Engineer: What is the target, and where does the binder sit?

Analyst: It is a Bacillaceae protein containing a type VII secretion EssD-like domain, and this sequence may be just one domain of it. The binder, a nanobody, is modelled against a helical patch and a neighbouring strand rich in positive side chains. Every statement about binding here rests on a prediction, with structures and outcomes alike computed rather than measured.

Engineer: The target sequence is: MEVQKKTINELKQEFSLKSVGARETGKDLVGKVESGKQAKPEHIIKGEYRLKPNIKYNSNGYDYSTDGLGRINSAKGKLQLGEGNRNTTHQIKTGGEDRKQGDHGGHLIAHIFGGSGLVDNMVPMNGKLVNQGYYRQLEISWKTAIEAGQEVIVNVTPKYKGDSLRPTEFVVKYTIDGKEIRKRLDNP

The starting nanobody is: QVQLQESGGGLVQAGDSLRLSCAASGRTSKIEAMGWFRQAPGKEREFVAASFWKTFYADSVKGRFTISRNNAKNTVYLQMNSLKPEDTAVYYCVAPVMTIEDDEDNTDIRAYWGQGTQVTVSS

In silico complex, binder last:
Amino acid sequence: MEVQKKTINELKQEFSLKSVGARETGKDLVGKVESGKQAKPEHIIKGEYRLKPNIKYNSNGYDYSTDGLGRINSAKGKLQLGEGNRNTTHQIKTGGEDRKQGDHGGHLIAHIFGGSGLVDNMVPMNGKLVNQGYYRQLEISWKTAIEAGQEVIVNVTPKYKGDSLRPTEFVVKYTIDGKEIRKRLDNP
Amino acid sequence: QVQLQESGGGLVQAGDSLRLSCAASGRTSKIEAMGWFRQAPGKEREFVAASFWKTFYADSVKGRFTISRNNAKNTVYLQMNSLKPEDTAVYYCVAPVMTIEDDEDNTDIRAYWGQGTQVTVSS
């Protein structure tokens, strides 16, 4: 009954212990080096892979907000092609124990638009159907629009049930040259 | 709006093969993908395979399972070869469906699920 949960939790605990700032391991060193920065942004709780609750912040030029549990409930801005930072530890830690098997730490604003690789721009997403599936297709459509010289402005709203850090769905509102479009995407 | 019906489950021995089918009915014209999740006793439901813009497989089944789709029949198949006791689970068909409300600017993708079919692999 509990064997796979224990195994998953043991791996998560191992990464968490080695990634918390009190430890001097290779993962800690990689975590500090992987962004090219030595200090975490003020909106990330010191020593944790969690966000401060009830705040608004900017990350890599995009505007975000969090709810009372420190969960991202808005990611918005004008998309521009770019390259964001990468951080494997943040991707693994996103959502904590609320991640499901096969989830990715999915970018709310994709790396190709300069979105942050830290937990300040990530939520657990189904890896294949959502992150590599229909969320990816939406991101590709935005990239195509930008490459055609169109203005794309987005507002992504993850939705949650109870106190889970894992969204159940995403409400994605965006404009292409001012034309408003709304999509709601399940996160199975 | 969409109903999914799995079939083809059963009791088999390790090393055997089994083919699951899932037929979609109802408002099927906007099915984005069809695929499979599974849930073993006491475990959370996990992704297995999907036929989308390409085929996707969980690492644990890659090379042993093959997903295929007959769009004319709105049916997806999961050919499961070289079955292992660890493959024992209820297998659920899933279909993300785009619902377009005559307003192309408002679309949803909702995941619809079948009732599941039991696969039991004995050693």
């Amino acid at each position: 009954m509990e064997v796979q949960k224990k195994t998953i939790n043991e791996l998560k605990q191992e990464f968490s212990l080695k990634s918390v700032g009190a430890r001097e391991t290779g993962k800690d060193l990689v975590g500090k080096v992987e962004s090219g920065k030595q200090a975490k942004p003020e909106h990330i709780i010191k020593g944790e892979y969690r966000l401060k609750p009830n705040i608004k912040y900017n990350s890599n030029g995009y505007d975000y907000s969090t709810d009372g549990l420190g969960r991202i409930n808005s990611a918005k801005g004008k998309l521009q092609l770019g390259e964001g930072n990468r951080n494997t530890t943040h991707q693994i830690k996103t959502g904590g124990e609320d991640r499901k098997q096969g989830d990715h730490g999915g970018h709310l604003i994709a790396h190709i638009f300069g979105g942050s690789g830290l937990v300040d721009n990530m939520v657990p997403m189904n890896g294949k159907l959502v992150n590599q599936g229909y969320y990816r297709q939406l991101e590709i459509s935005w990239k195509t629009a930008i490459e055609a010289g169109q203005e794309v402005i987005v507002n992504v709203t993850p939705k949650y049930k109870g106190d889970s850090l894992r969204p159940t769905e995403f409400v994605v509102k965006y404009t292409i040259d001012g034309k408003e479009i709304r999509k709601r995407l399940d996160n199975p | 709006q969409v109903q999914l019906q799995e079939s083809g489950g059963g009791l088999v021995q390790a090393g055997d093969s089994l083919r699951l089918s899932c037929a979609a009915s109802g408002r099927t014209s906007k099915i984005e993908a069809m695929g499979w999740f599974r849930q073993a006793p006491g475990k959370e439901r996990e992704f297995v395979a999907a036929s989308f813009w390409k085929t996707f497989y969980a690492d644990s089944v890659k090379g042993r399972f093959t997903i295929s789709r007959n769009n004319a029949k709105n049916t997806v198949y999961l050919q499961m070869n070289s079955l292992k006791p660890e493959d024992t689970a209820v297998y659920y068909c899933v279909a993300p469906v785009m619902t377009i409300e005559d307003d192309e600017d408002n679309t949803d993708i909702r995941a619809y699920w079948g009732q599941g079919t039991q696969v039991t692999v004995s050693s």

Numbering runs sequentially along each chain, without an antibody scheme. The first trial is D108→K in the binder's CDR3, where aspartate forms salt bridges with target R182 and R184. What happens?

Analyst: It is predicted to impair binding severely compared with the reference, meaning the best design so far. The variant cannot be placed reliably. Lysine probably brings an unwelcome positive charge to those arginines.

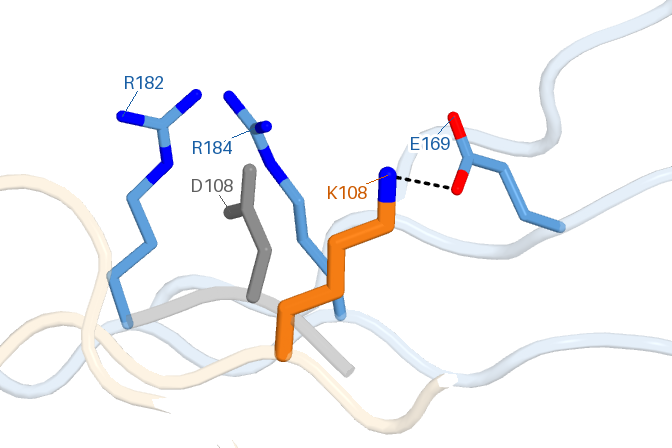
D108→K near target E169, R182 and R184, with the old side chain gray, the new one orange and target residues blue. Dashes in these pictures mark polar contacts in a single prediction; some don't hold up in repeat predictions, and the text doesn't count them.

Engineer: What about R110→W? This CDR3 arginine pairs with target E169 and lies against the similarly charged R184.

Analyst: Predicted binding is greatly impaired, and no dependable pose emerges. A rigid ring may be a poor substitute for arginine's long, flexible, polar side chain.

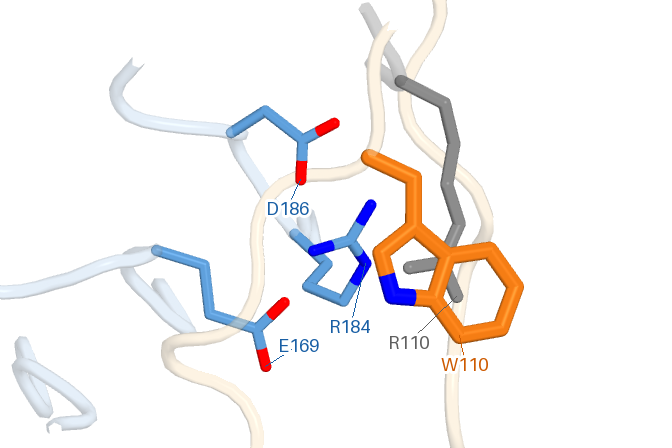
R110→W, laid onto the earlier pose, with target E169, R184 and D186.

Engineer: In CDR2, W53 hydrogen-bonds to the backbone of target Q132. How does W53→Y fare?

Analyst: It is predicted to improve binding, and Y53 joins the reference. Tyrosine also bonds to that backbone, so its smaller ring may simply fit more comfortably beside the helix.

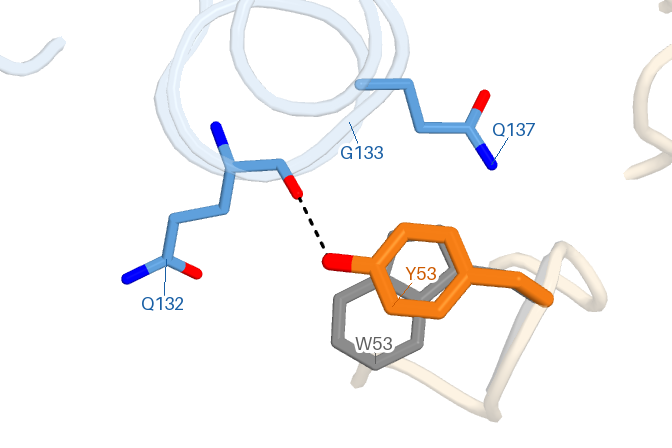
W53→Y beside target Q132, G133 and Q137.

Engineer: Next is F52→T + Y57→V + D108→Y. In CDR2, F52 rests against target G133, Y134 and Q137, while Y57 grazes target K128. D108 now has its salt bridge with target R184 alone.

Analyst: Together they are predicted to impair binding sharply, leaving the pose uncertain. Removing the F52 ring from the helix is a plausible cause, but the three replacements cannot be separated.

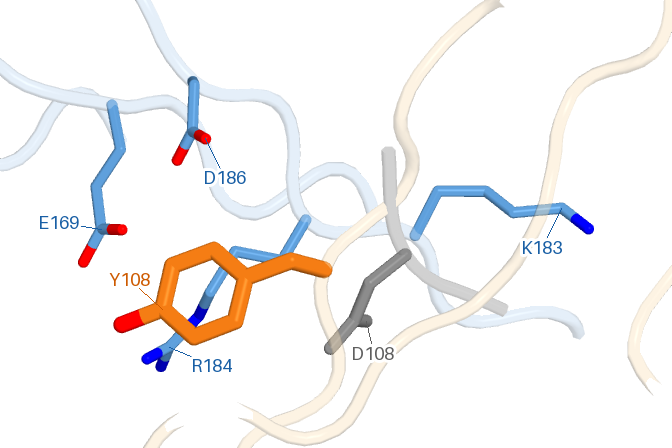
D108→Y with target E169, K183, R184 and D186.

Engineer: And K54→Y, at a CDR2 position with no consistent target contact?

Analyst: That is also predicted to impair binding greatly. There is no trustworthy pose, and the contacts do not explain the loss.

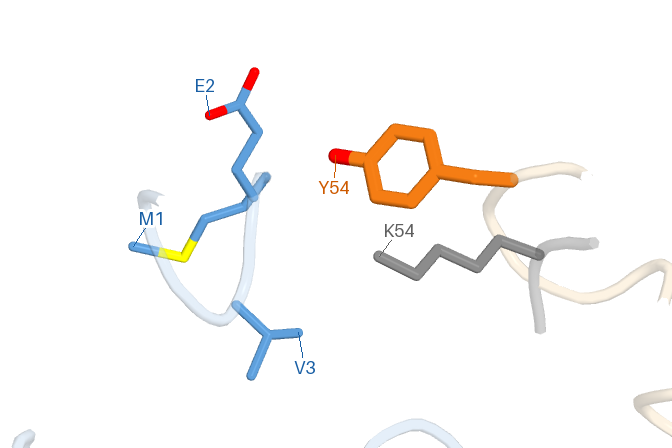
K54→Y with target M1, E2 and V3.

Engineer: D108→S replaces the aspartate that lies against target R184 and pairs with its charge. What follows?

Analyst: Binding is predicted to improve greatly, so the reference now carries Y53 and S108. Serine only brushes R184, showing that the salt bridge is dispensable in the model. A small, neutral residue may let the neighbouring binder backbone settle better along the target strand.

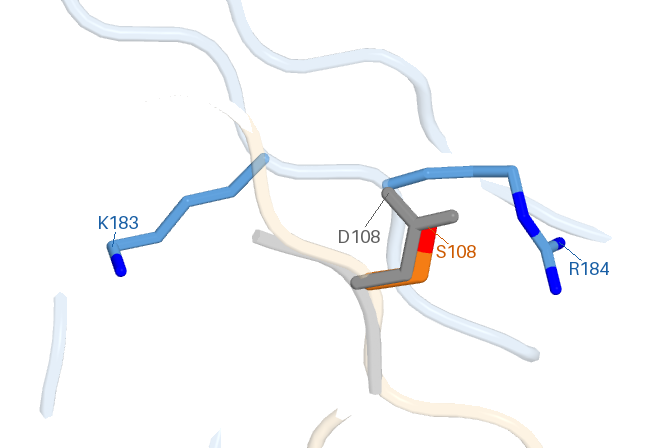
D108→S beside target K183 and R184.

Engineer: N106 in CDR3 makes only light contact with target R182. What does N106→Q do?

Analyst: It is predicted to impair binding heavily. Glutamine lies more fully against R182, but binder D105 loses its salt bridge to target K179, and binder A50 loses contact with target L129. The closer local contact may come with a shift that costs more elsewhere.

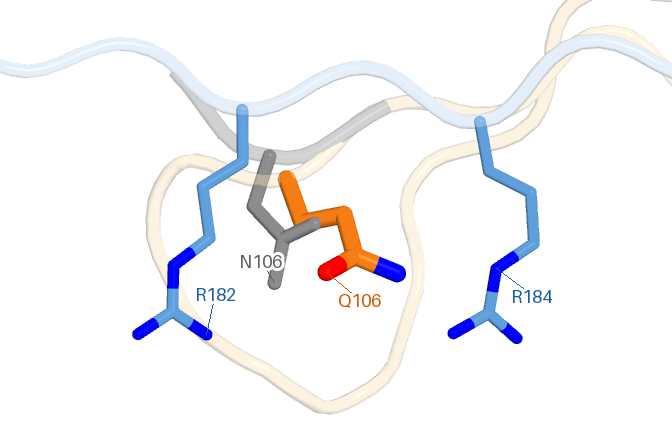
N106→Q with target R182 and R184, the old binder laid onto the new pose.

Engineer: In this reference, R110 just sits near the like charge of target R184. How about R110→G?

Analyst: The prediction is badly impaired binding, with no reliable placement. The contacts do not account for it. Since both glycine and tryptophan fare poorly, arginine may help maintain the loop's shape.

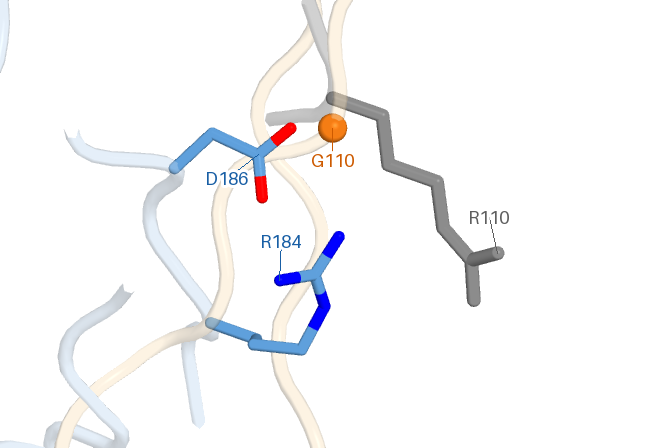
R110→G, laid onto the earlier pose, with target R184 and D186.

Engineer: N106→D puts a negative charge where asparagine skims target R182. What is the result?

Analyst: This replacement is predicted to impair binding strongly. Aspartate rests against R182 but forms no salt bridge. Burying part of an unpaired charge could be costly, though the contacts leave the cause unclear.

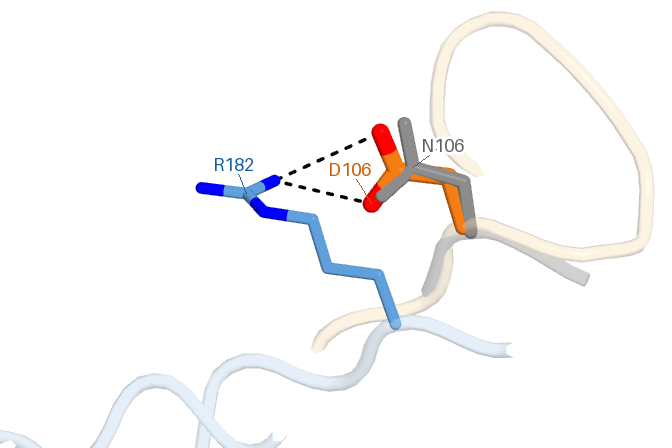
N106→D beside target R182.

Engineer: Back in CDR2, F56 lies against target K128 and Q132. What comes of F56→Q?

Analyst: Binding is predicted to be much impaired. Glutamine keeps the K128 contact but loses Q132, and binder Y53 loses its hydrogen bond to the Q132 backbone. The ring probably helps seat this part of CDR2 on the helix.

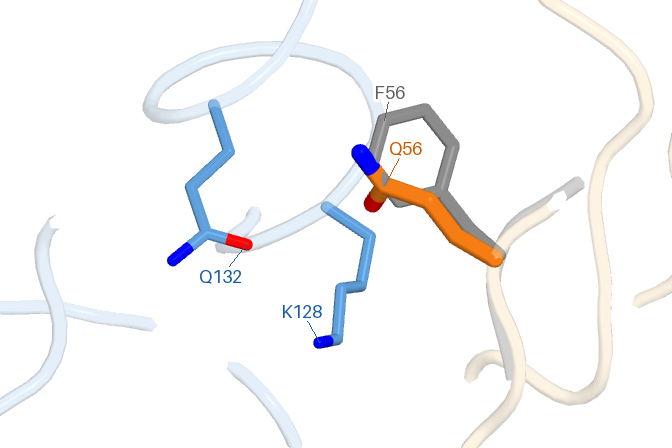
F56→Q with target K128 and Q132.

Engineer: What about S108→W, where serine has only a glancing contact with target R184?

Analyst: Predicted binding is essentially unchanged, and the reference keeps serine. Tryptophan lies across target R184 and D186 and hydrogen-bonds to D186, while binder E101 gains a salt bridge to R184. There seems to be room for bulk here, but the added contacts bring no net gain.

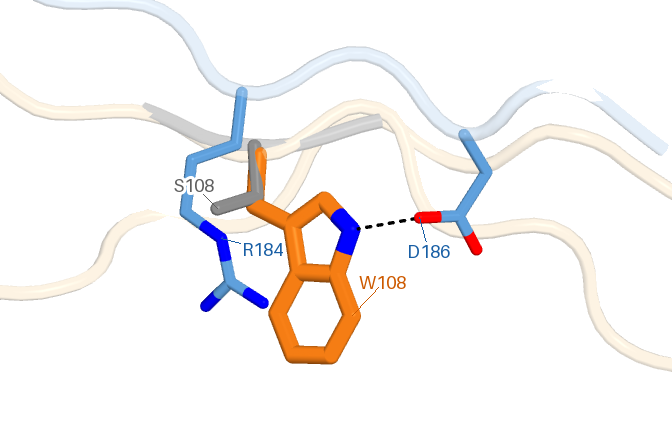
S108→W with target R184 and D186.

Engineer: F52→Y adds a hydroxyl to the ring that covers target G133, Y134 and Q137. Does it matter?

Analyst: It leaves predicted binding about the same, so F52 stays. Tyrosine retains G133 and Y134 but not Q137, and target L129 gains contact with binder P96 while losing binder A50. The ring apparently does much the same job in either form.

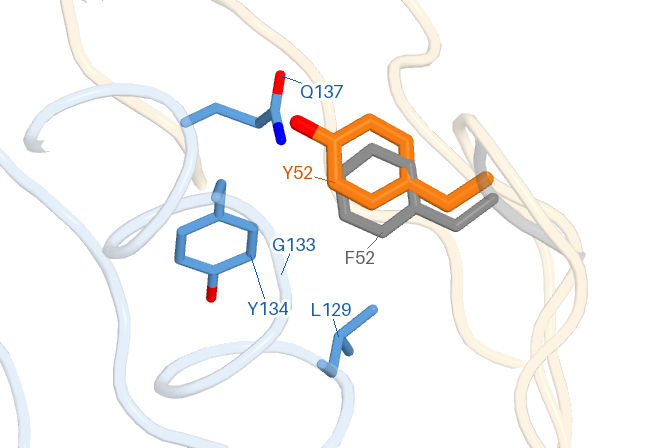
F52→Y with target L129, G133, Y134 and Q137.

Engineer: And F52→V, which puts a small branched side chain on that same patch?

Analyst: Here binding is predicted to be severely impaired. Valine reaches only G133, and binder F47 and A50 both lose target L129. New contacts from binder P96 to L129 and binder N106 to target R182 do not compensate. Taken with tyrosine, this suggests a need for a ring that reaches target Y134.

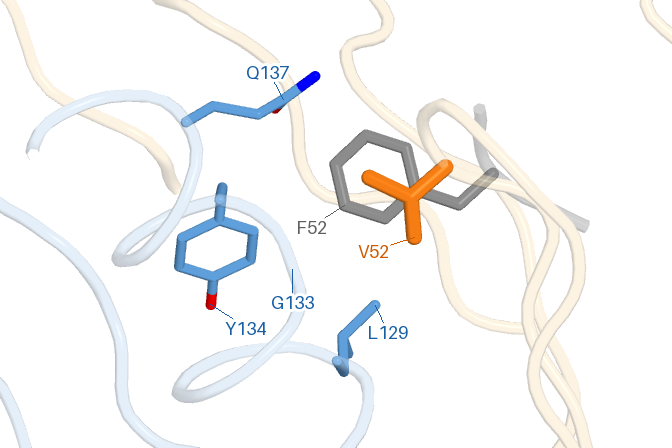
F52→V with target L129, G133, Y134 and Q137.

Engineer: T107 in CDR3 makes backbone-to-backbone hydrogen bonds with target R182 and R184, plus a hydrogen bond to K183. How does T107→I do?

Analyst: It is predicted to impair binding by a wide margin. The backbone bonds survive, and binder R110 gains contact with target D186, but isoleucine merely leans against K183. Losing threonine's hydroxyl likely deprives that lysine of a polar partner.

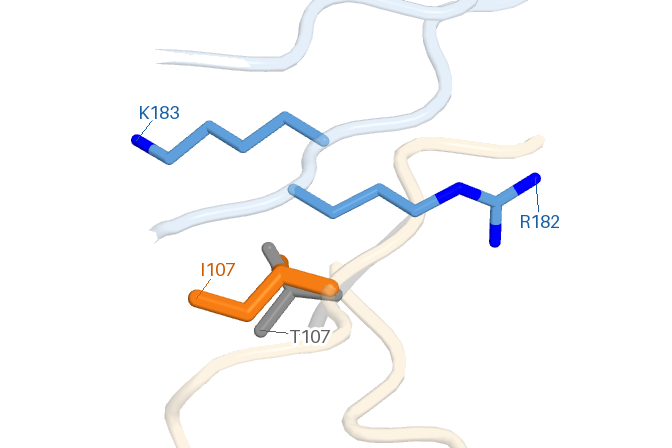
T107→I beside target R182 and K183.

Engineer: Now consider P96→M + M98→L + N106→D, all in CDR3. P96 touches target Y134, M98 has no consistent target contact, and N106 grazes target R182.

Analyst: The combination is predicted to improve binding and becomes the reference. M96 spans target L129, Y134 and P188, while L98 has no regular partner. D106 lies against R182 and now forms a salt bridge with target R184, and binder F52 loses target Q137. Methionine may fill a hydrophobic gap, but no single replacement can take the credit. N106→D fares badly alone, so its effect is either altered or outweighed here.

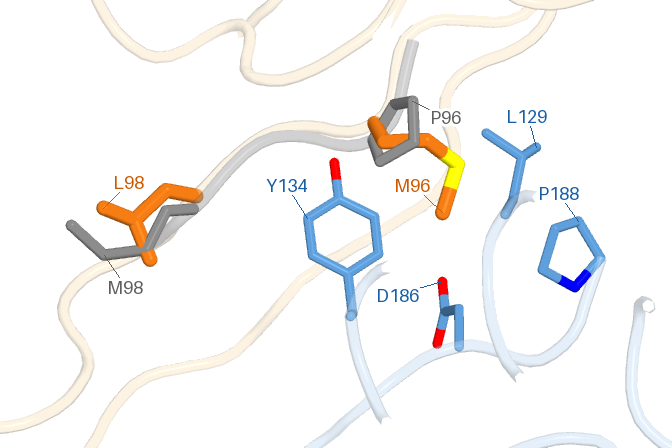
P96→M + M98→L with target L129, Y134, D186 and P188.

Engineer: Which design is best overall?

Analyst: The one carrying W53→Y + P96→M + M98→L + N106→D + D108→S, which together are predicted to improve binding greatly over the start, with a confidently modelled interface. Its sequence is: QVQLQESGGGLVQAGDSLRLSCAASGRTSKIEAMGWFRQAPGKEREFVAASFYKTFYADSVKGRFTISRNNAKNTVYLQMNSLKPEDTAVYYCVAMVLTIEDDEDDTSIRAYWGQGTQVTVSS

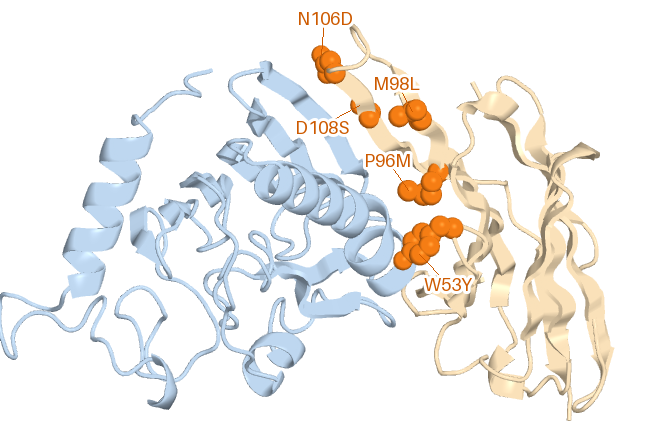
The whole final complex, with the target pale blue, the binder pale orange and side chains that differ from the start as orange spheres.

Engineer: So what does this target want from a binder?

Analyst: Along the strand, the predictions favor backbone pairing of binder D105, T107, I109 and A111 with target R182, R184 and D186. D105 adds a salt bridge to target K179, T107 a hydrogen bond to K183, and I109 hydrophobic contact with Y134 and L185. Binder position 108 does best uncharged, and serine is enough.

On the helical patch, they favor aromatic rings at binder positions 52 and 56 and tyrosine at 53. Binder F37, F47, M96 and W113 cover the hydrophobic surface around target L129 and P188, although M96 is supported only together with L98 and D106.

They disfavor lysine at binder position 108, valine at 52, glutamine at 56, isoleucine at 107, and glutamine or aspartate at 106 as a lone replacement. They also favor keeping binder K54 and R110 over the alternatives tried, even though the contacts reveal little about why.